Mutating a nanobody against a bacterial DUF3630 family protein

The target is a DUF3630 family protein from bacteria, or possibly one domain of it: MSGLKNILFSDKPGKPLEVDICAVPGWDGFDKLIQFLKNEYSVEIINCIDGPDARRWTLKAEGQEFELRHEDPYGNSLVAPTSASESIVRKIALDLEKRLAHLR

The starting nanobody, numbered sequentially rather than by an antibody scheme, is: QVQLQESGGGLVQAGGSLRLSCAASGSISNLNTMGWYRQAPGKQRELVAAISTARNTNYANSVKGRFTISRDNAANTVYLQMNSLKPEDTAVYYCNVIEFDFFGDDEDYWGQGTQVTVSS

The two are predicted to dock like this:
């Protein structure tokens, strides 16, 4: 299992920070990620958009809005739509990596 | 296969204090919610307080301001400090752990319970 990553950062110039939650894929995994965020970060759900093969939910924690997205077949990701929300997204992503590494 | 060991119950006069402890042992994930429920004779079990690994807390309205839940994540131990106790707090108090699972159903574990009796 050495060398596998649970989280993958995609930090491209001119694009919002995006973090792939590689270890928790799929539609049902999205629901589990929402529950984790509610339990551990008390996120407020601002908006929910679900399509046939994609989901985009806007969440708020620690005063900042960010997104959890699902796109078949790619999986689940956290997105910081502005530079202001990057710190909460990075915090959550690193926390998830730590917790998910223990579960493997 | 988590085992829960409660302690700290007993008999106390109204206005007094007690501190409950519950240690979880066995294979427990690092993502769980620990809490206390209580059940008085003839009543349904009700939530008293719960605390997540991030220390987000939830209290029943009847205990807010009097009870404080806390946890030691390294020891997998949850505490309930009960102040300003009232006769209506008399109940068996049960420790509860809910293990969160990203990949399946959550798992519930319950302690055997510890009696708290508050005399007037």
């Amino acid at each position: 299992m050495s060398g596998l990553k649970n989280i993958l950062f995609s930090d491209k110039p001119g694009k919002p920070l995006e973090v792939d939650i590689c270890a928790v894929p799929g539609w049902d995994g999205f629901d589990k990620l929402i529950q984790f965020l509610k339990n551990e970060y008390s996120v407020e759900i601002i908006n929910c958009i679900d399509g046939p093969d994609a989901r985009r939910w806007t969440l708020k924690a620690e005063g900042q809005e960010f997104e959890l997205r699902h796109e078949d077949p790619y999986g689940n990701s956290l997105v910081a739509p502005t530079s202001a929300s990057e710190s909460i997204v990075r915090k959550i992503a690193l926390d998830l990596e730590k917790r998910l590494a223990h579960l493997r | 296969q988590v085992q829960l060991q409660e302690s700290g119950g007993g008999l106390v006069q109204a206005g007094g204090s007690l501190r409950l402890s519950c240690a979880a042992s066995g294979s427990i994930s690092n993502l769980n919610t620990m809490g206390w429920y209580r059940q008085a004779p003839g009543k349904q079990r009700e939530l008293v307080a719960a605390i997540s690994t991030a220390r987000n807390t939830n209290y029943a309205n009847s205990v807010k301001g009097r009870f404080t839940i806390s946890r030691d994540n390294a020891a997998n131990t949850v505490y309930l400090q009960m102040n300003s106790l009232k006769p209506e707090d008399t109940a068996v108090y049960y420790c509860n752990v809910i293990e969160f699972d990203f990949f399946g159903d959550d798992e519930d574990y319950w302690g055997q319970g510890t009696q708290v009796t508050v005399s007037s």

Every structure and effect here is computational, with a prediction rather than an assay deciding each outcome.

The first candidate, S29D/F102Y, is predicted to behave as a severely compromised binder. In the starting design, S29 in CDR1 only grazes the target's L103, while F102 in CDR3 lies against a hydrophobic patch formed by the target's V24, L33, F36, L96, L100 and L103. The variant cannot be placed reliably on the target. Both mutations add polarity near greasy side chains, so either could be responsible, and the starting design remains the running best.

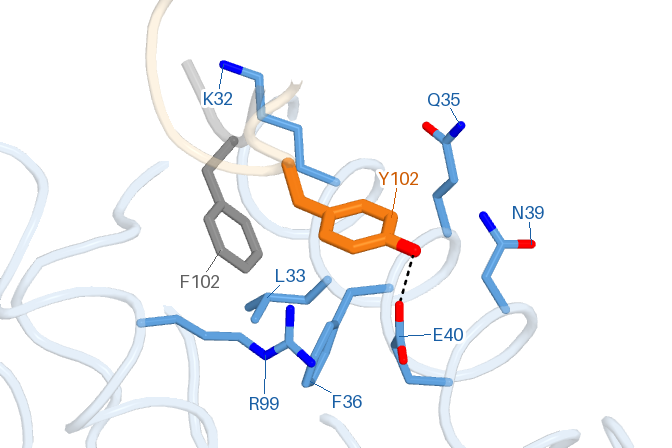
F102Y near the target's K32, L33 and F36, with the old side chain gray, the new one orange and target residues blue. Here and below, any dashes link polar atoms that lie close in one sampled model; only those that persist from model to model count as bonds in the text.

D101E/G104L may render the binder less potent than the running best. Both original CDR3 residues hydrogen-bond to the target's K32 through their backbones, and the variant has no dependable predicted pose. Replacing a flexible glycine with leucine could disturb the loop's shape, but the two mutations cannot be judged separately.

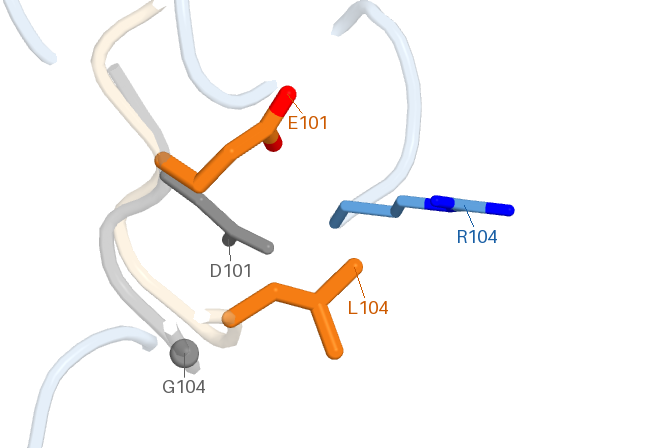
G104L and D101E, with the target's R104.

When introduced into this binder, N56K/D101S impairs predicted binding. N56 in CDR2 hydrogen-bonds to the target's S42 and to the backbone of its N39 and E40, whereas lysine merely brushes N39 and S42. The binder's T53 and A54 also lose bonds, to the target's R99 and E40 respectively. S101 keeps the backbone bond to K32, so suspicion falls on the lysine, without proof.

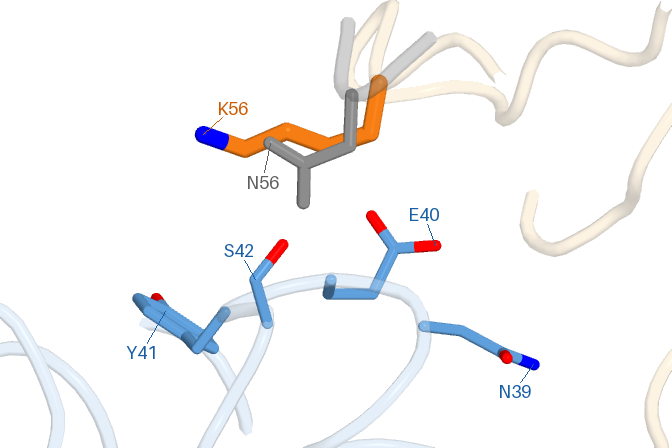
N56K beside the target's N39, E40, Y41 and S42.

Under A54G, predicted affinity for the target goes up. This CDR2 position keeps its backbone hydrogen bond to the target's E40 but stops packing against that residue, as does the binder's L31. The contacts alone do not explain the gain, though glycine may let the turn settle more comfortably around E40. A54G is carried forward in the new running best.

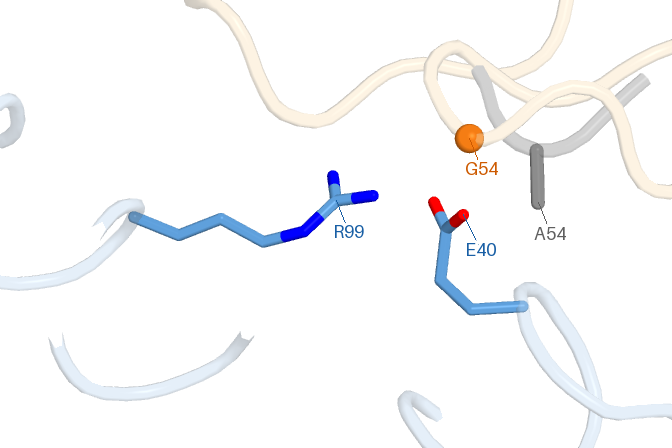
A54G with the target's E40 and R99.

Variant N56K/D101S, now on the G54 background, is again predicted to be a compromised binder. K56 rests against the target's N39 but gives up the asparagine's hydrogen bonds to N39 and S42, while S101 still holds the target's K32. New CDR1 contacts with the target's R99 and E40 apparently do not compensate.

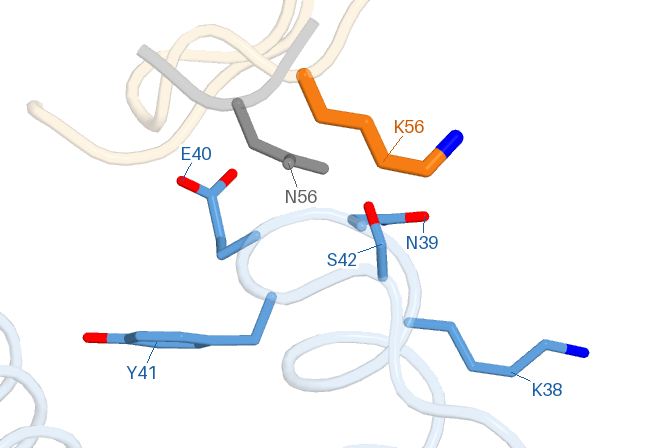
N56K alongside target residues K38 to S42.

F102Y alone may render the binder far less potent than the running best. The phenylalanine nestles among the target's V24, K32, L33, F36, L96, L100 and L103, and with tyrosine no trustworthy pose emerges. The only addition is a hydroxyl, which is probably costly to bury without a hydrogen-bond partner. This mutation could by itself account for the first candidate's result.

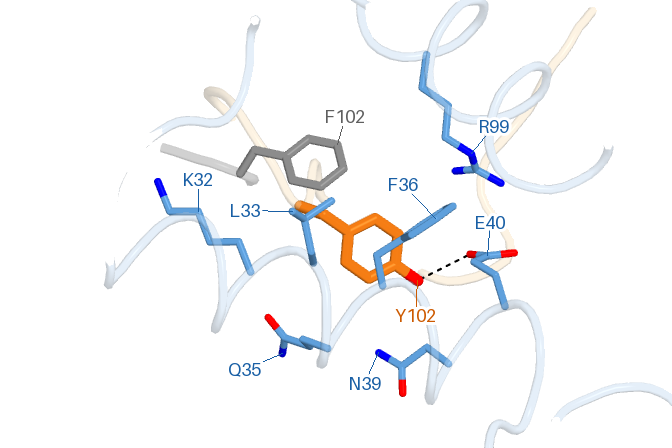
F102Y on its own, with target residues including K32, L33 and F36.

When introduced into the running best, N56H weakens modelled binding. Histidine still hydrogen-bonds to the target's S42 and packs against it, but loses the bond to the N39 backbone and the contact with E40. The ring seems unable to bridge this helix end as the compact amide does.

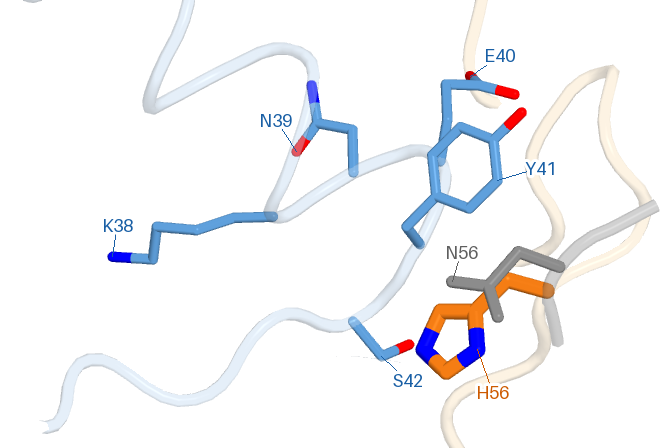
N56H near the target's N39, E40 and S42.

Under F100V, computed affinity goes down. F100 in CDR3 covers the target's K32, Q35 and F36, whereas valine makes only glancing contact with N39. Small gains elsewhere do not offset this, suggesting that valine is too short to reach across this helix face.

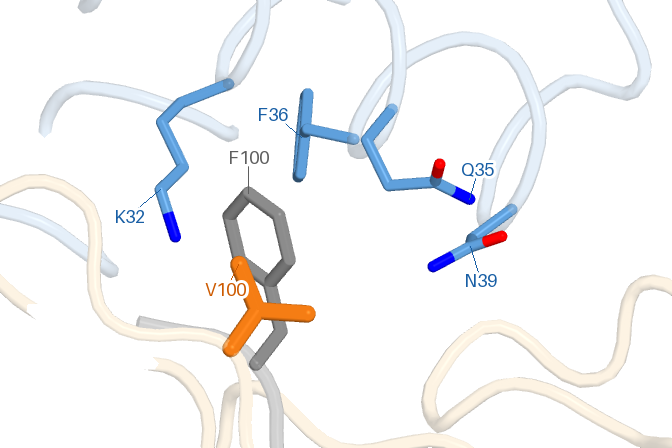
F100V with the target's K32, Q35, F36 and N39.

Variant N30M/D101Q is predicted to behave as a much poorer binder. N30 in CDR1 lightly touches the target's R99, H102 and L103, and D101 makes its backbone bond to K32. The variant yields no reliable complex, so the contacts cannot tell us which mutation does the damage.

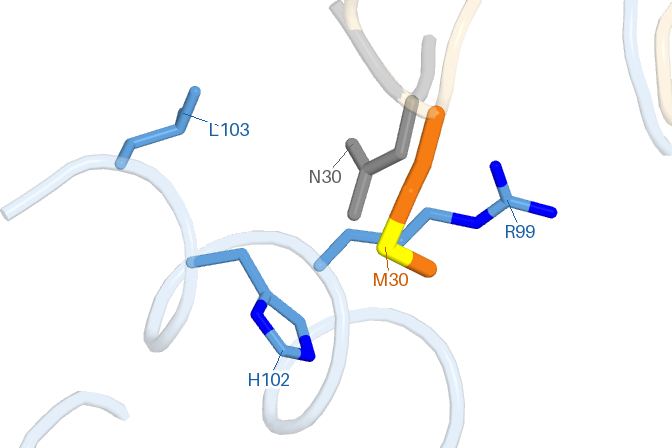
N30M near the target's R99, H102 and L103.

N56S may leave the binder less potent than the running best. Serine keeps the hydrogen bond to the target's S42 but no longer reaches N39 or E40, and the binder's S52 trades its bond to E40 for one to the N39 backbone. Neither this smaller residue nor the larger ones reproduce asparagine's link between N39 and S42, which is probably what matters here.

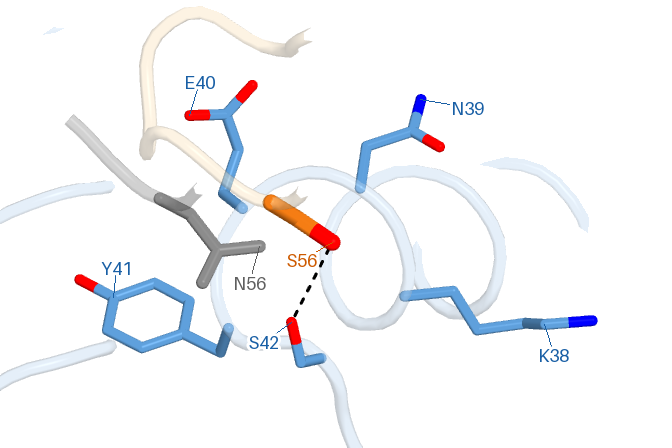
N56S alongside target residues K38 to S42.

When introduced together, G104L/D106Y greatly impair predicted binding. Both CDR3 positions engage the target's K32, G104 through its backbone and D106 through a salt bridge, and the variant has no credible pose. Two bulky replacements may crowd the lysine or reshape the loop, but neither is isolated.

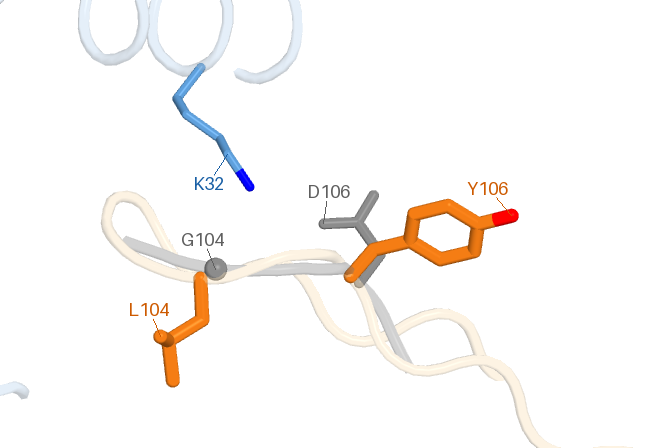
G104L and D106Y with the target's K32.

Under F102Y/D106R, expected affinity goes down sharply. F102's hydrophobic packing and D106's salt bridge give way to an uncertain pose. Arginine could be repelled by the target's K32, but F102Y is already very damaging alone, so we learn little about position 106.

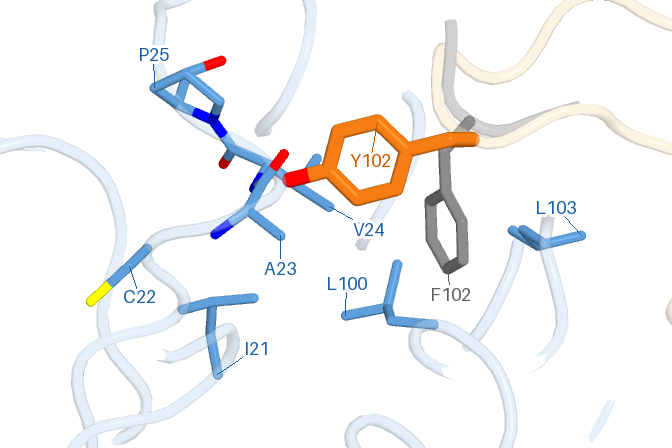
F102Y, with the variant laid onto the earlier design's pose, near target residues including V24, L100 and L103.

Variant L31W is predicted to behave as an improved binder. In CDR1, leucine packs against the target's F36 and R99; tryptophan lies on Q35 and F36 and hydrogen-bonds to N39. The binder's N30 now bonds to and packs against R99, while its F100 gives up contact with K32 and F36. Tryptophan probably suits this partly polar surface because it offers both a broad ring and an NH donor. L31W joins A54G in the running best.

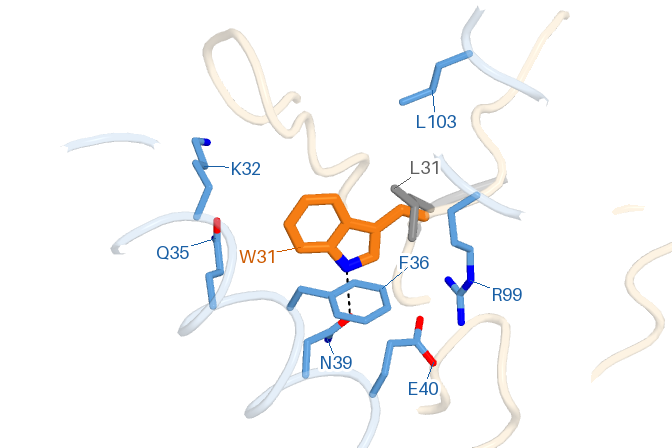
L31W with target residues including Q35, F36, N39 and R99.

G54K may render the binder much less potent than the running best. Lysine keeps the backbone bond to the target's E40 and adds packing on E40 and Y41, while the binder's N56 loses touch with E40. No salt bridge appears, and the contacts do not explain so large a drop. Since glycine also outperforms alanine, this turn probably prefers no side chain at all.

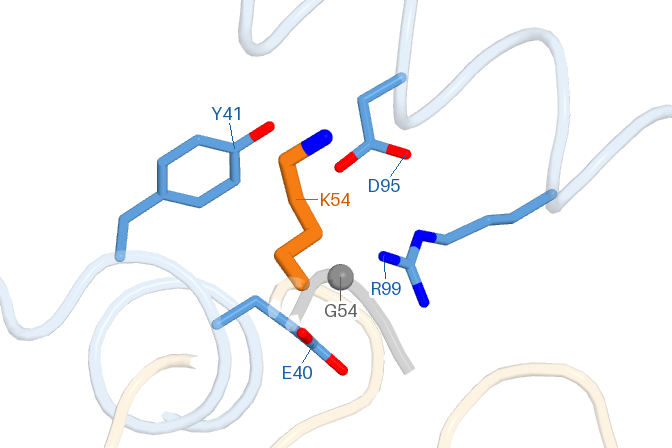
G54K with the target's E40, Y41, D95 and R99.

When introduced into this binder, T33I/T53N impairs modelled binding. T33 in CDR1 has no consistent contact, and isoleucine gains packing on the target's N39. In CDR2, however, T53 hydrogen-bonds to the target's E40 and R99, which asparagine only skims, and the binder's N30 loses its bond to the R99 backbone. The broken polar network is the likelier cause, although the mutations come as a pair.

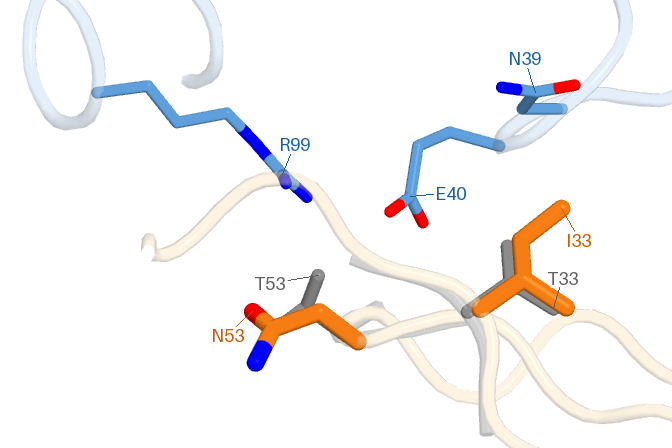
T53N and T33I near the target's N39, E40 and R99.

Under D106N, predicted affinity holds roughly steady. Aspartate forms a salt bridge with the target's K32 and a hydrogen bond to Q35, and asparagine hardly engages either. These bonds may be worth little because water competes well for such polar groups. The running best keeps D106.

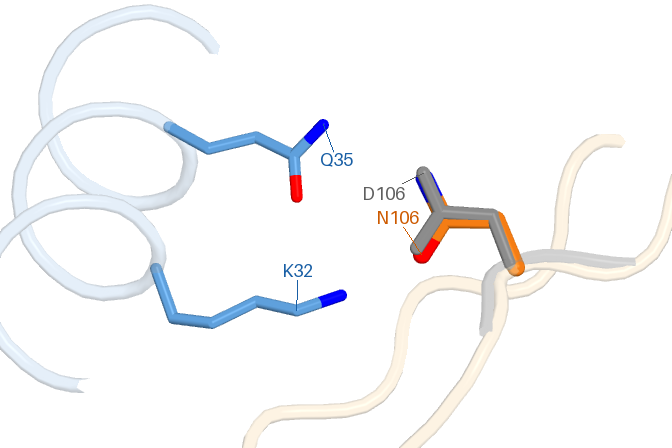
D106N with the target's K32 and Q35.

Variant S52T is predicted to behave as a compromised binder. Serine and threonine at this CDR2 position both hydrogen-bond to the target's E40 and pack against it, so the contacts offer no explanation. The extra methyl group may slightly distort a close fit.

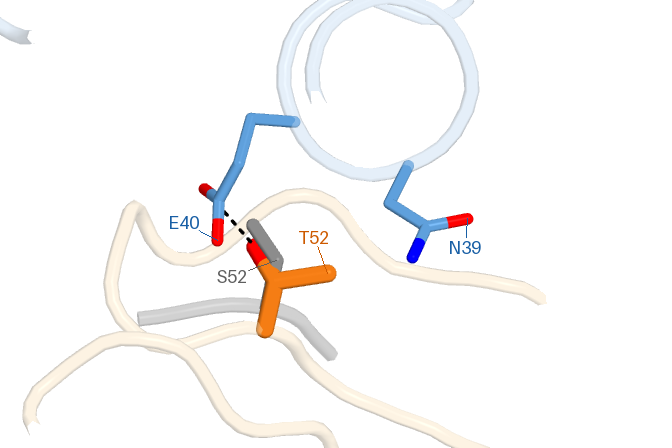
S52T beside the target's N39 and E40.

T53S/F102W may render the binder more potent than the running best. S53 preserves threonine's hydrogen bonds to the target's E40 and R99. W102 keeps phenylalanine's packing on the target's V24, F36, L96 and L100 and extends it to K32 and L33, while the binder's F103 leaves V24. Fuller coverage of the hydrophobic patch is a plausible reason, though neither mutation is tested alone. Both are carried forward.

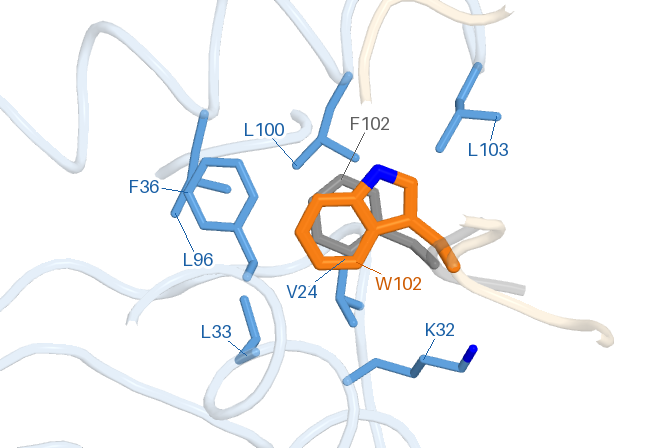
F102W among the target's V24, K32, L33, F36, L96, L100 and L103.

When introduced into this binder, G104S has essentially no effect on predicted binding. Serine retains the backbone hydrogen bond to the target's K32, suggesting that a small side chain leaves the loop intact. The running best keeps G104.

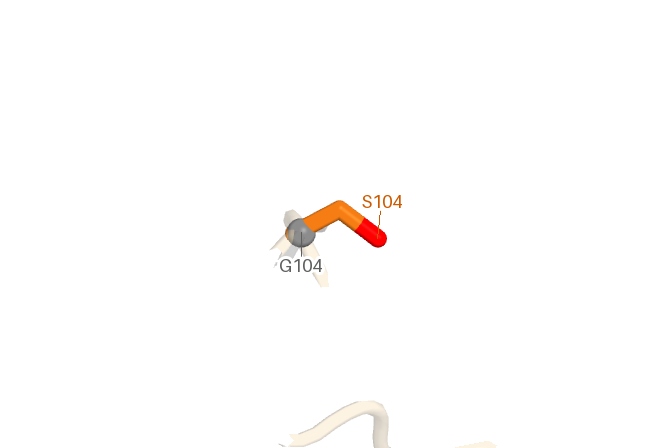
G104S, with no target residue close enough to be drawn.

The best design overall carries L31W/T53S/A54G/F102W. It has a confidently modelled interface and is predicted to bind far better than the starting nanobody: QVQLQESGGGLVQAGGSLRLSCAASGSISNWNTMGWYRQAPGKQRELVAAISSGRNTNYANSVKGRFTISRDNAANTVYLQMNSLKPEDTAVYYCNVIEFDWFGDDEDYWGQGTQVTVSS

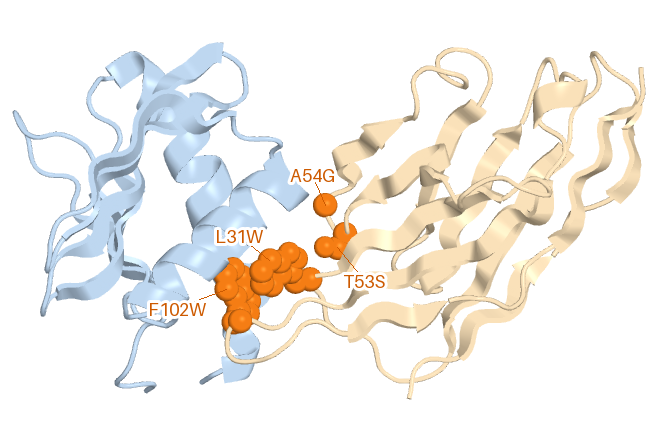
The final complex, with the target pale blue, the binder pale orange and side chains that differ from the start as orange spheres.

The predictions favor a binder that covers the target's hydrophobic patch, around V24, L33, F36, L96 and L100, with a large aromatic at position 102: tryptophan as in the best design, or phenylalanine, but not tyrosine. Along the helix bearing the target's Q35, F36 and N39, they favor tryptophan at binder position 31 and phenylalanine over valine at 100.

Around the target's N39, E40, S42 and R99, the predictions favor small, precisely placed residues in CDR2: serine at 52, serine or threonine at 53, glycine at 54 and asparagine at 56. Even an extra methyl at 52 or 54 is unfavorable, and lysine at 54 is especially worth avoiding despite the nearby glutamate.

The target's K32 is held by the backbone at binder positions 101 and 104. Glycine or serine serves at 104, and the charge at 106 appears dispensable. Every candidate with leucine at 104 or a replacement for D101 is predicted to bind worse, but each carries a second mutation, so those cautions remain tentative.